The target is a lectin, a carbohydrate-binding protein, from a bacterium of the Pseudomonadota.

Target sequence: MTNTLTPGQSLSKTQSIRSNNNGYELVLQEDGNLVLYRTIDMKALWASGTNGKAASRVIMQGDGNLVLYGYENHCSNPLWSSNTADHPSSYLILQDDGNLVIYYPKDPTWSSNTAS

The binder is a 126-residue nanobody, numbered sequentially along its chain rather than by an antibody scheme.

Starting sequence: QVQLQESGGGLVQAGGSLRLSCAASERTSSNYVMGWFRQGPGKEREFAAAITWGGYRAYYADSVKGRFTISRDNDKNTVYLQMNSLKPDDTAVYYCAAMKLEVGYSATDENYYDYWGQGTQVTVSS

The two are predicted to dock like this:
Amino acid sequence: MTNTLTPGQSLSKTQSIRSNNNGYELVLQEDGNLVLYRTIDMKALWASGTNGKAASRVIMQGDGNLVLYGYENHCSNPLWSSNTADHPSSYLILQDDGNLVIYYPKDPTWSSNTAS
Amino acid sequence: QVQLQESGGGLVQAGGSLRLSCAASERTSSNYVMGWFRQGPGKEREFAAAITWGGYRAYYADSVKGRFTISRDNDKNTVYLQMNSLKPDDTAVYYCAAMKLEVGYSATDENYYDYWGQGTQVTVSS
């Protein structure tokens, strides 16, 4: 069980990520809802509100957008998104404090200075 | 409106098993949490088990963990509580309940459950 989605990673229905302390879990449910639970009492802390929709997967895209896709007429369609595109290489983390956060890596620490 | 009907209660010897059923009158599987609560003689009603939509996530009170298993059959709109290794302390009226999932709601808090069955008696003899 991991606590992150890095660029290109996804959850299919019934799959989840958990915080490292196991106190929180983000689940893409069979009903199509993406729900953040506190595990001690199964309190719903946040939800995408997509219950009853034909969800397929949620993906942390390389453009920094977290998108919940459905599948309809042989095509993927967005059902919900974090609306955080234009933030390349962002990643999603479920923290031990229960916060679900997308971080944008923007502070280079070294470069070869070889961009053309 | 959801109507809930429990069945399967009865008298059983300690160490025995029972399976409770809770039939729902409508599709509770889309956005409901289904729970079992119990009230023993002279005690307050307490949480026993809950299952989230789709039957994927189950949670148990410490007193029943490892002995009870909650499950659901989405096609039948029915939730089951399999109770094994029963003890006299498990004697109680068992209630099925349903809660519409909302942000901020806890599955263990009976106050969030809007729909309740009438209860079924389970008696565990020594």

The site on the lectin centers on a strand running from Met42 to Ala47 and the loop before it, which holds Ile40 and Asp41. Neighboring strands contribute Thr14, Glu25, Val27 and Tyr37, and an acidic loop adds Glu30 and Asp31. The starting nanobody, our first incumbent, approaches through CDR2 and CDR3. All structures and binding changes here come from prediction, not from laboratory measurement.

## Design 1: position 101

In CDR3, p.Leu101Pro is predicted to be strongly deleterious. The leucine only grazes the target around Tyr37 and Ala44, yet with proline the nanobody has no reliable placement. Proline offers less hydrophobic reach and restricts the backbone, either of which might disturb the loop. Leucine stays.

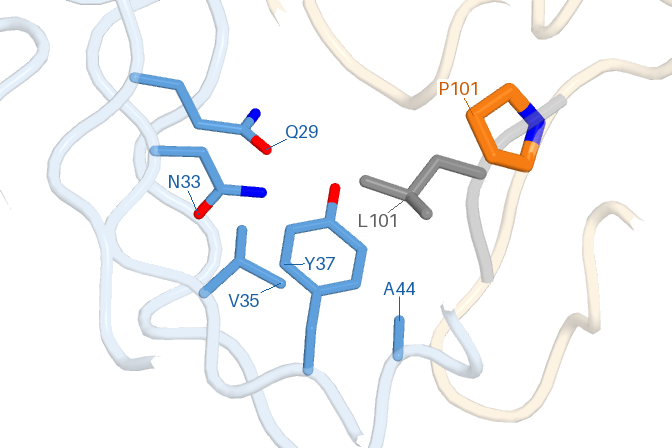
The p.Leu101Pro substitution near target Gln29, Tyr37 and Ala44, with the old side chain gray, the new one orange and target residues blue. Here and below, any dashes link polar atoms that lie close in one sampled model; only those that persist from model to model count as bonds in the text.

## Design 2: positions 102 and 106

Together, p.Glu102Tyr and p.Ser106Tyr in CDR3 are computed to be highly unfavorable. In the incumbent, Glu102 merely brushes target Ala44, while Ser106 hydrogen-bonds to target Asp41 and lies against Lys43. The variant has no dependable pose. A tyrosine might crowd the serine's niche, but the two effects cannot be separated, and both substitutions are dropped.

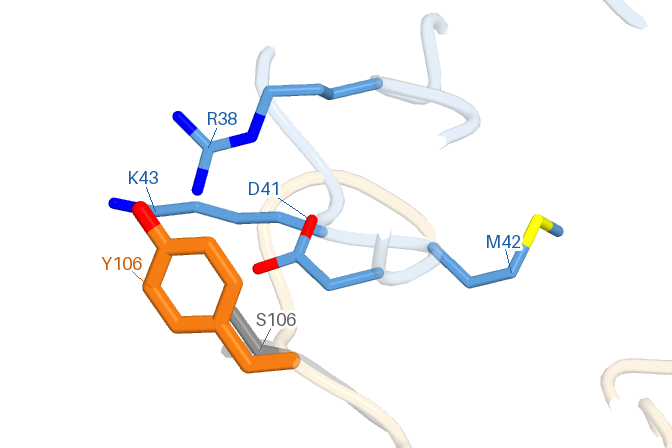
The p.Ser106Tyr substitution laid onto the earlier pose, beside target Asp41, Met42 and Lys43.

## Design 3: position 52

The CDR2 substitution p.Thr52Ala is predicted to be neutral. Threonine rests on target Met42, which alanine scarcely reaches. The binder's Val33 now packs there, and its Ser30 and Gly54 gain hydrogen bonds to target Asp31, perhaps compensating. The incumbent stands.

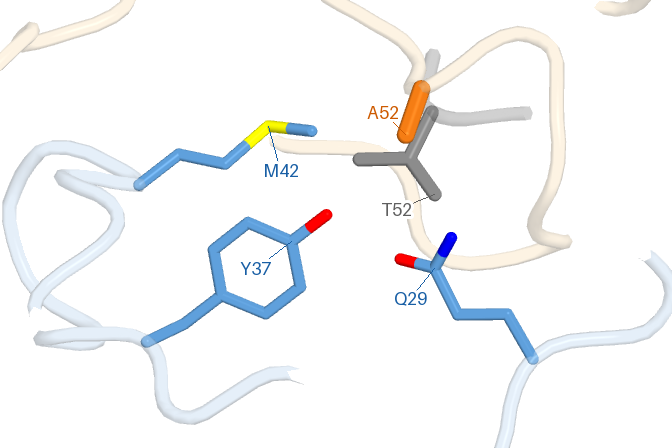
The p.Thr52Ala substitution with target Gln29, Tyr37 and Met42.

## Design 4: positions 59 and 103

Combining p.Tyr59Met in CDR2 with p.Val103Phe in CDR3 is predicted to be severely deleterious. The incumbent's Tyr59 hydrogen-bonds to the backbone of target Ile40 and packs against Met42, while its Val103 sits on target Leu45 and Trp46. No convincing complex emerges for the variant. Methionine lacks the hydroxyl and phenylalanine may be too bulky, so either could be responsible. Neither is kept.

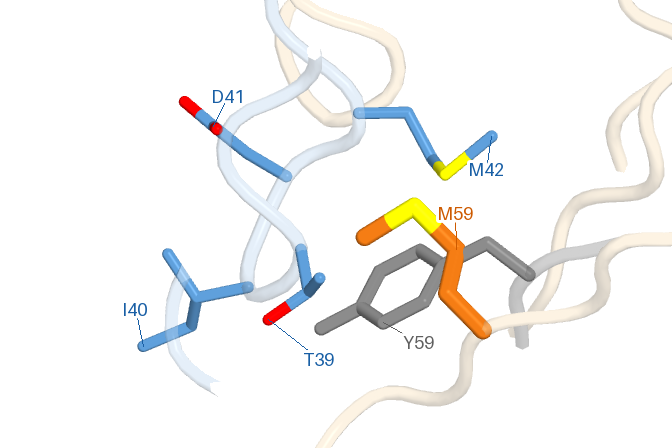
The p.Tyr59Met substitution beside target Ile40, Asp41 and Met42.

## Design 5: position 107

For p.Ala107Ser in CDR3, the computed effect is neutral. Both residues make the same main-chain hydrogen bond to target Asp41. A contact through the backbone has no obvious use for an added hydroxyl, and alanine is retained.

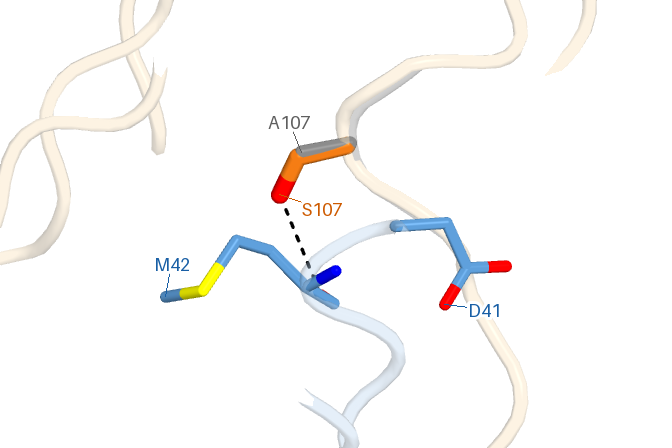
The p.Ala107Ser substitution next to target Asp41 and Met42.

## Design 6: position 105

Also in CDR3, p.Tyr105Ile is computed to be unfavorable. Tyrosine pairs its backbone with target Ala44, whereas isoleucine only skims the strand. The binder also loses the hydrogen bonds from Ala107 to target Asp41 and from Arg57 to target Ser16, along with Ser106's packing on target Lys43. These scattered losses suggest a change in how the loop sits. Tyrosine remains.

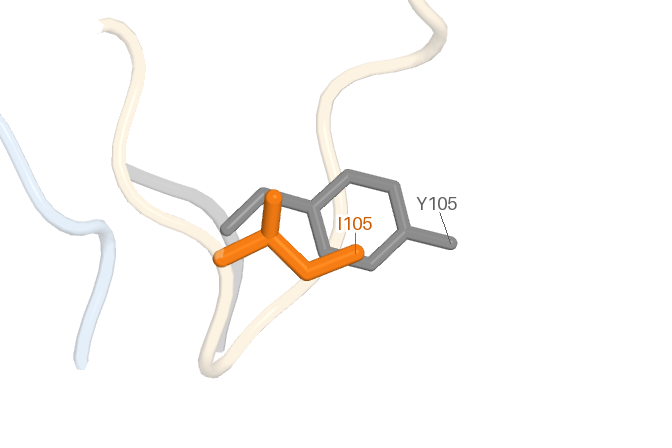
The p.Tyr105Ile substitution, with no target residue near enough to be drawn.

## Design 7: positions 56 and 59

The CDR2 pair p.Tyr56Arg and p.Tyr59His is predicted to be beneficial. Arginine packs on target Thr14, as tyrosine did. Histidine preserves the hydrogen bond to the target's Ile40 backbone and the packing on Ile40 and Met42, and adds contact with Asp41. The binder's Asn31 also meets target Asn51. This comparison cannot divide the credit, and both substitutions enter the new incumbent.

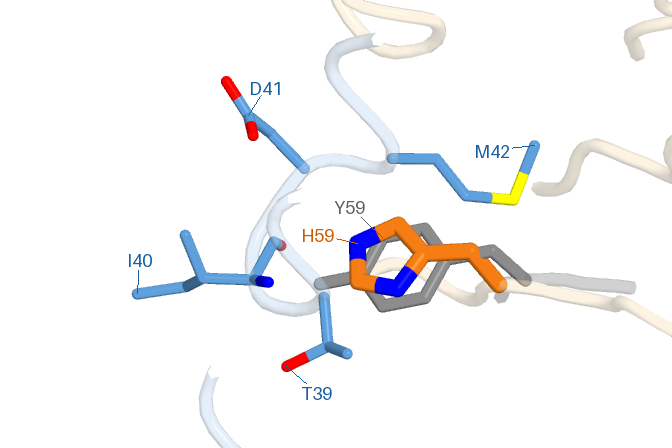
The p.Tyr59His substitution against target Ile40, Asp41 and Met42.

## Design 8: position 105

On this background, p.Tyr105Gln is predicted to be deleterious. The backbone bond to target Ala44 survives. The binder's Ser30 and Leu101 gain packing on target Asp31 and Ala44, respectively, while its Asn31 leaves target Asn51. These contacts do not explain the decline; possibly the aromatic ring helps shape CDR3 itself. The incumbent is unchanged.

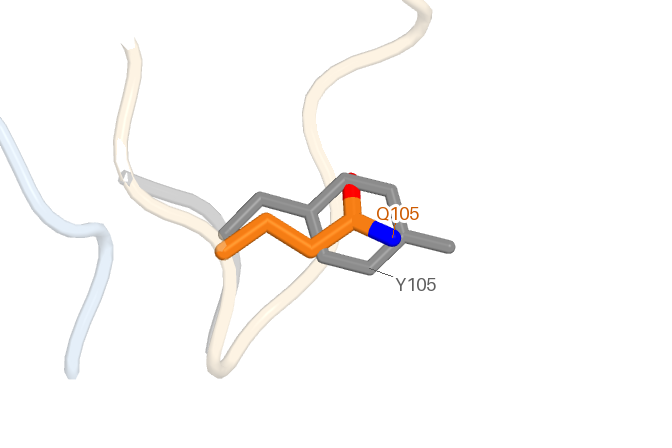
The p.Tyr105Gln substitution, with no target residue within drawing distance.

## Design 9: position 101

The CDR3 substitution p.Leu101Ser is computed to be very unfavorable. The incumbent's leucine packs on target Tyr37, and the serine variant cannot be placed with confidence. Serine lacks proline's rigidity yet fares similarly, so the likelier common cause is loss of leucine's hydrophobic bulk. Leucine is kept.

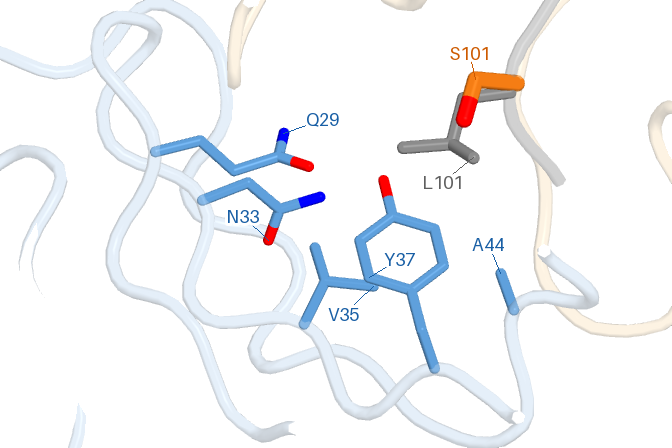
The p.Leu101Ser substitution near target Val35, Tyr37 and Ala44.

## Design 10: position 56

In CDR2, p.Arg56Pro is computed to be favorable. Arginine lay against target Thr14; proline instead packs on Glu30. The binder's Gly54 gains a main-chain hydrogen bond to that glutamate, and its Ser30 bonds to and packs on target Asp31. In exchange, the binder's Trp53 releases both acidic residues and its Asn31 leaves target Asn51. Proline plausibly sets the turn so that its backbone meets the acidic loop. This design becomes the incumbent.

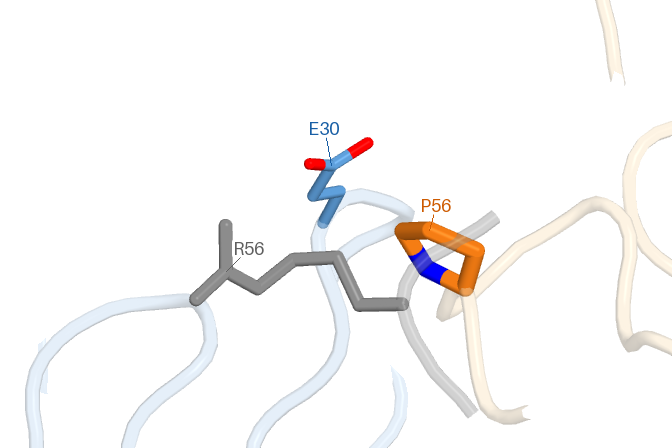
The p.Arg56Pro substitution beside target Glu30, with the old binder laid onto the new pose.

## Design 11: position 103

The CDR3 substitution p.Val103Ile is predicted to be neutral. Isoleucine keeps valine's packing on target Leu45 and Trp46 and extends to Ala44, but the binder's Tyr105 loses its backbone bond to that alanine. The patch seems to accept an extra carbon without rewarding it, so valine stays.

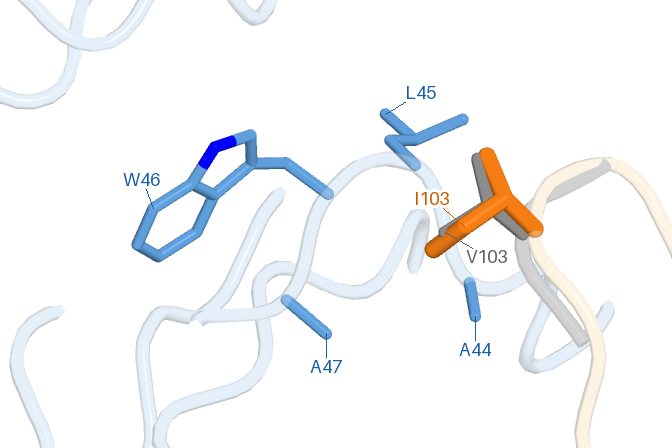
The p.Val103Ile substitution against target Ala44, Leu45 and Trp46.

## Design 12: position 104

Next along CDR3, p.Gly104Phe is predicted to be strongly deleterious. Glycine hydrogen-bonds to target Ala44, backbone to backbone, and with phenylalanine no credible pose is found. Such a close approach may leave no room for a large ring, or may require a conformation that favors glycine. The substitution is discarded.

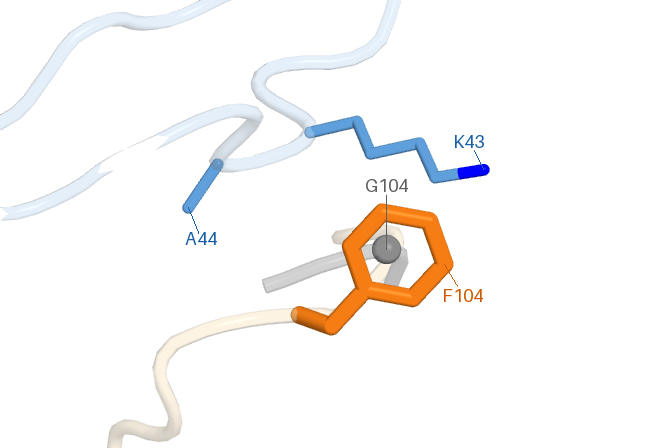
The p.Gly104Phe substitution next to target Lys43 and Ala44.

## Design 13: position 59

The CDR2 reversion p.His59Tyr is computed to be unfavorable. Both rings bond to the target's Ile40 backbone and pack on Ile40, Asp41 and Met42. The differences lie elsewhere: the binder's Val33 gains target Met42, while its Gly55 loses a backbone bond to target Glu30. The smaller ring may let CDR2 settle better. Histidine is retained, its predicted advantage now isolated, at least alongside Pro56.

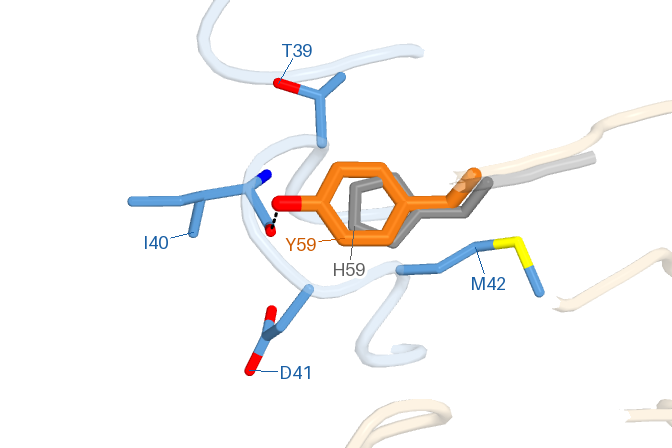
The p.His59Tyr substitution with target Ile40, Asp41 and Met42.

## Design 14: position 105

For p.Tyr105His in CDR3, the prediction is neutral. Histidine makes only glancing contact with target Met42 through Ala44 and lacks tyrosine's backbone bond. Since glutamine kept that bond and fared worse, the bond alone cannot explain this position. A flat aromatic ring, absent from both isoleucine and glutamine, is the better guess. The incumbent keeps tyrosine.

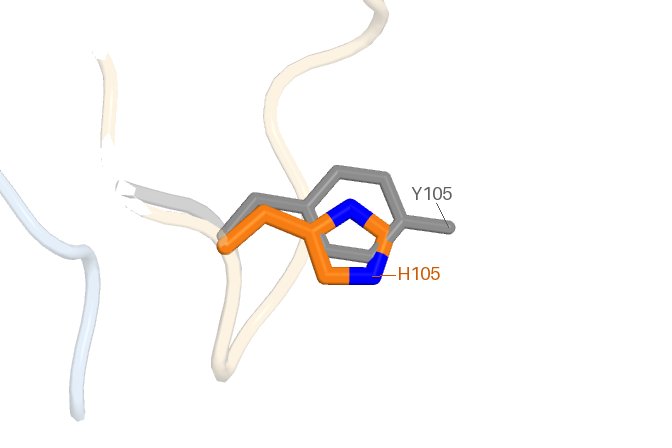
The p.Tyr105His substitution, with no target residue close enough to show.

## Design 15: position 103

In CDR3, p.Val103Gly is computed to be highly unfavorable. Valine covers target Leu45 and Trp46, and without its side chain the model finds no trustworthy complex. Given that isoleucine is tolerated, this position probably provides a hydrophobic anchor, though glycine may also loosen the loop. Valine remains.

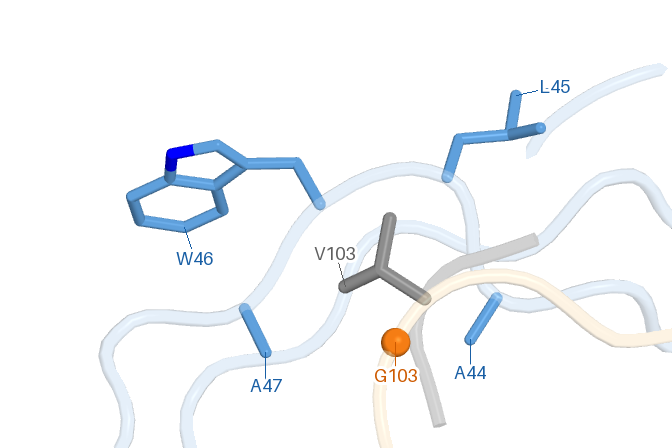
The p.Val103Gly substitution laid onto the earlier pose, near target Leu45 and Trp46.

## Design 16: position 57

The CDR2 substitution p.Arg57Phe is predicted to be neutral. Arginine forms a salt bridge with target Glu25, bonds to the Thr14 backbone and packs on Val27. Phenylalanine gives up the polar interactions but lies across target Glu25, Val27, Tyr37 and Met42. Broader packing apparently substitutes for charge pairing on this mixed surface. With nothing gained, arginine stays.

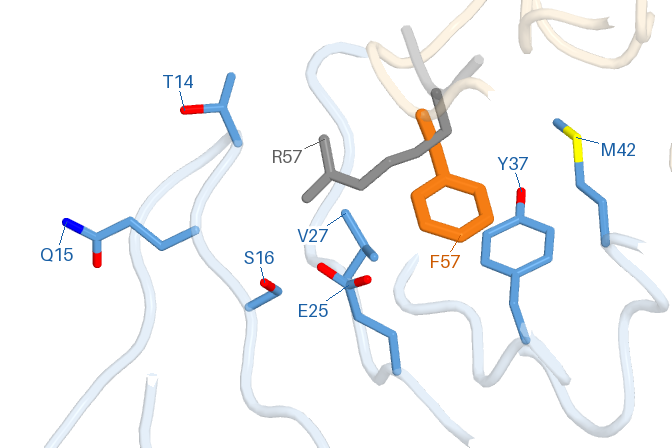
The p.Arg57Phe substitution among target Thr14, Glu25, Val27, Tyr37 and Met42.

## Design 17: position 52

Also in CDR2, p.Thr52Ile is predicted to be beneficial. Threonine packed on target Met42, whereas isoleucine packs on Tyr37. The binder's His59 loses contact with target Asp41, and its Ala107 with target Met42. Alanine's earlier neutrality suggests that the hydroxyl was dispensable, and the gain probably comes from a longer hydrocarbon reaching the aromatic ring. Isoleucine joins the incumbent.

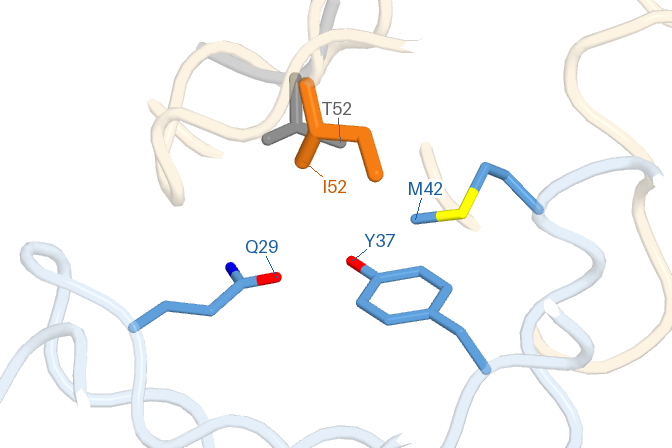
The p.Thr52Ile substitution with target Gln29, Tyr37 and Met42.

## Design 18: position 103

With Ile52 in place, p.Val103Ile in CDR3 is again computed to be neutral. Isoleucine adds target Ala44 to the packing on Leu45 and Trp46, this time with no loss elsewhere. The extra contact still brings no predicted benefit, and valine is kept.

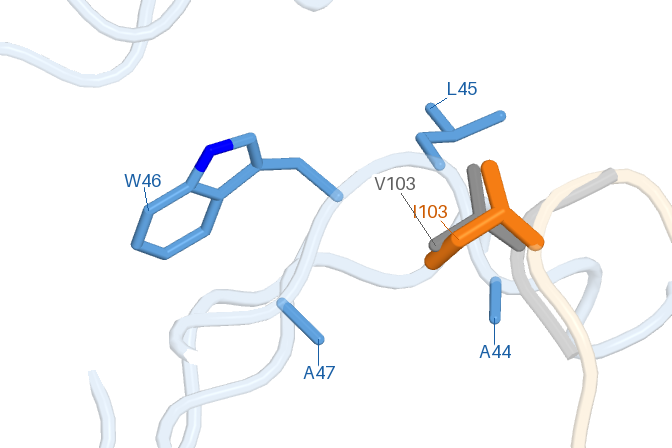
The p.Val103Ile substitution beside target Ala44, Leu45, Trp46 and Ala47.

## The resulting nanobody

The best overall is design 17, which carries p.Thr52Ile, p.Tyr56Pro and p.Tyr59His, all in CDR2. It is predicted to be far more favorable than the start, with a confidently modelled interface.

Final sequence: QVQLQESGGGLVQAGGSLRLSCAASERTSSNYVMGWFRQGPGKEREFAAAIIWGGPRAHYADSVKGRFTISRDNDKNTVYLQMNSLKPDDTAVYYCAAMKLEVGYSATDENYYDYWGQGTQVTVSS

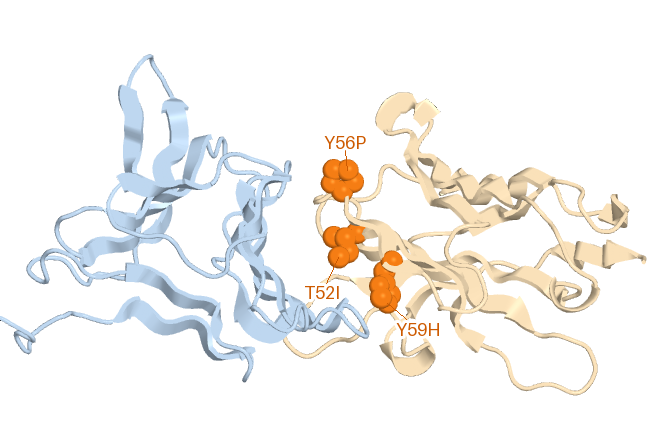
The whole final complex, target pale blue and binder pale orange, with side chains that differ from the start as orange spheres.

The predictions favor a CDR3 that lays its backbone along target Asp41 to Ala44, with hydrophobic side chains anchoring it. In the binder, that means leucine at 101 against target Tyr37, valine or isoleucine at 103 on target Leu45 and Trp46, glycine at 104, and tyrosine or histidine at 105. Position 107 accepts alanine or serine. The binder's Ser106 bonds to target Asp41, although it was never varied alone.

In CDR2, the predictions favor isoleucine at 52 to reach target Tyr37, and histidine at 59 to bond with the target's Ile40 backbone. Proline at 56 accompanies backbone bonds from the binder's Gly54 and Gly55 to the target's acidic loop, where Glu30 also forms a salt bridge with the binder's framework Arg72. Position 57 can use either arginine's charge or phenylalanine's packing.

The changes predicted to be most damaging on their own are stripping hydrophobic bulk from binder positions 101 or 103 and putting a large side chain at 104. Replacing the ring at 105 with isoleucine or glutamine carries a smaller computed cost and is also best avoided.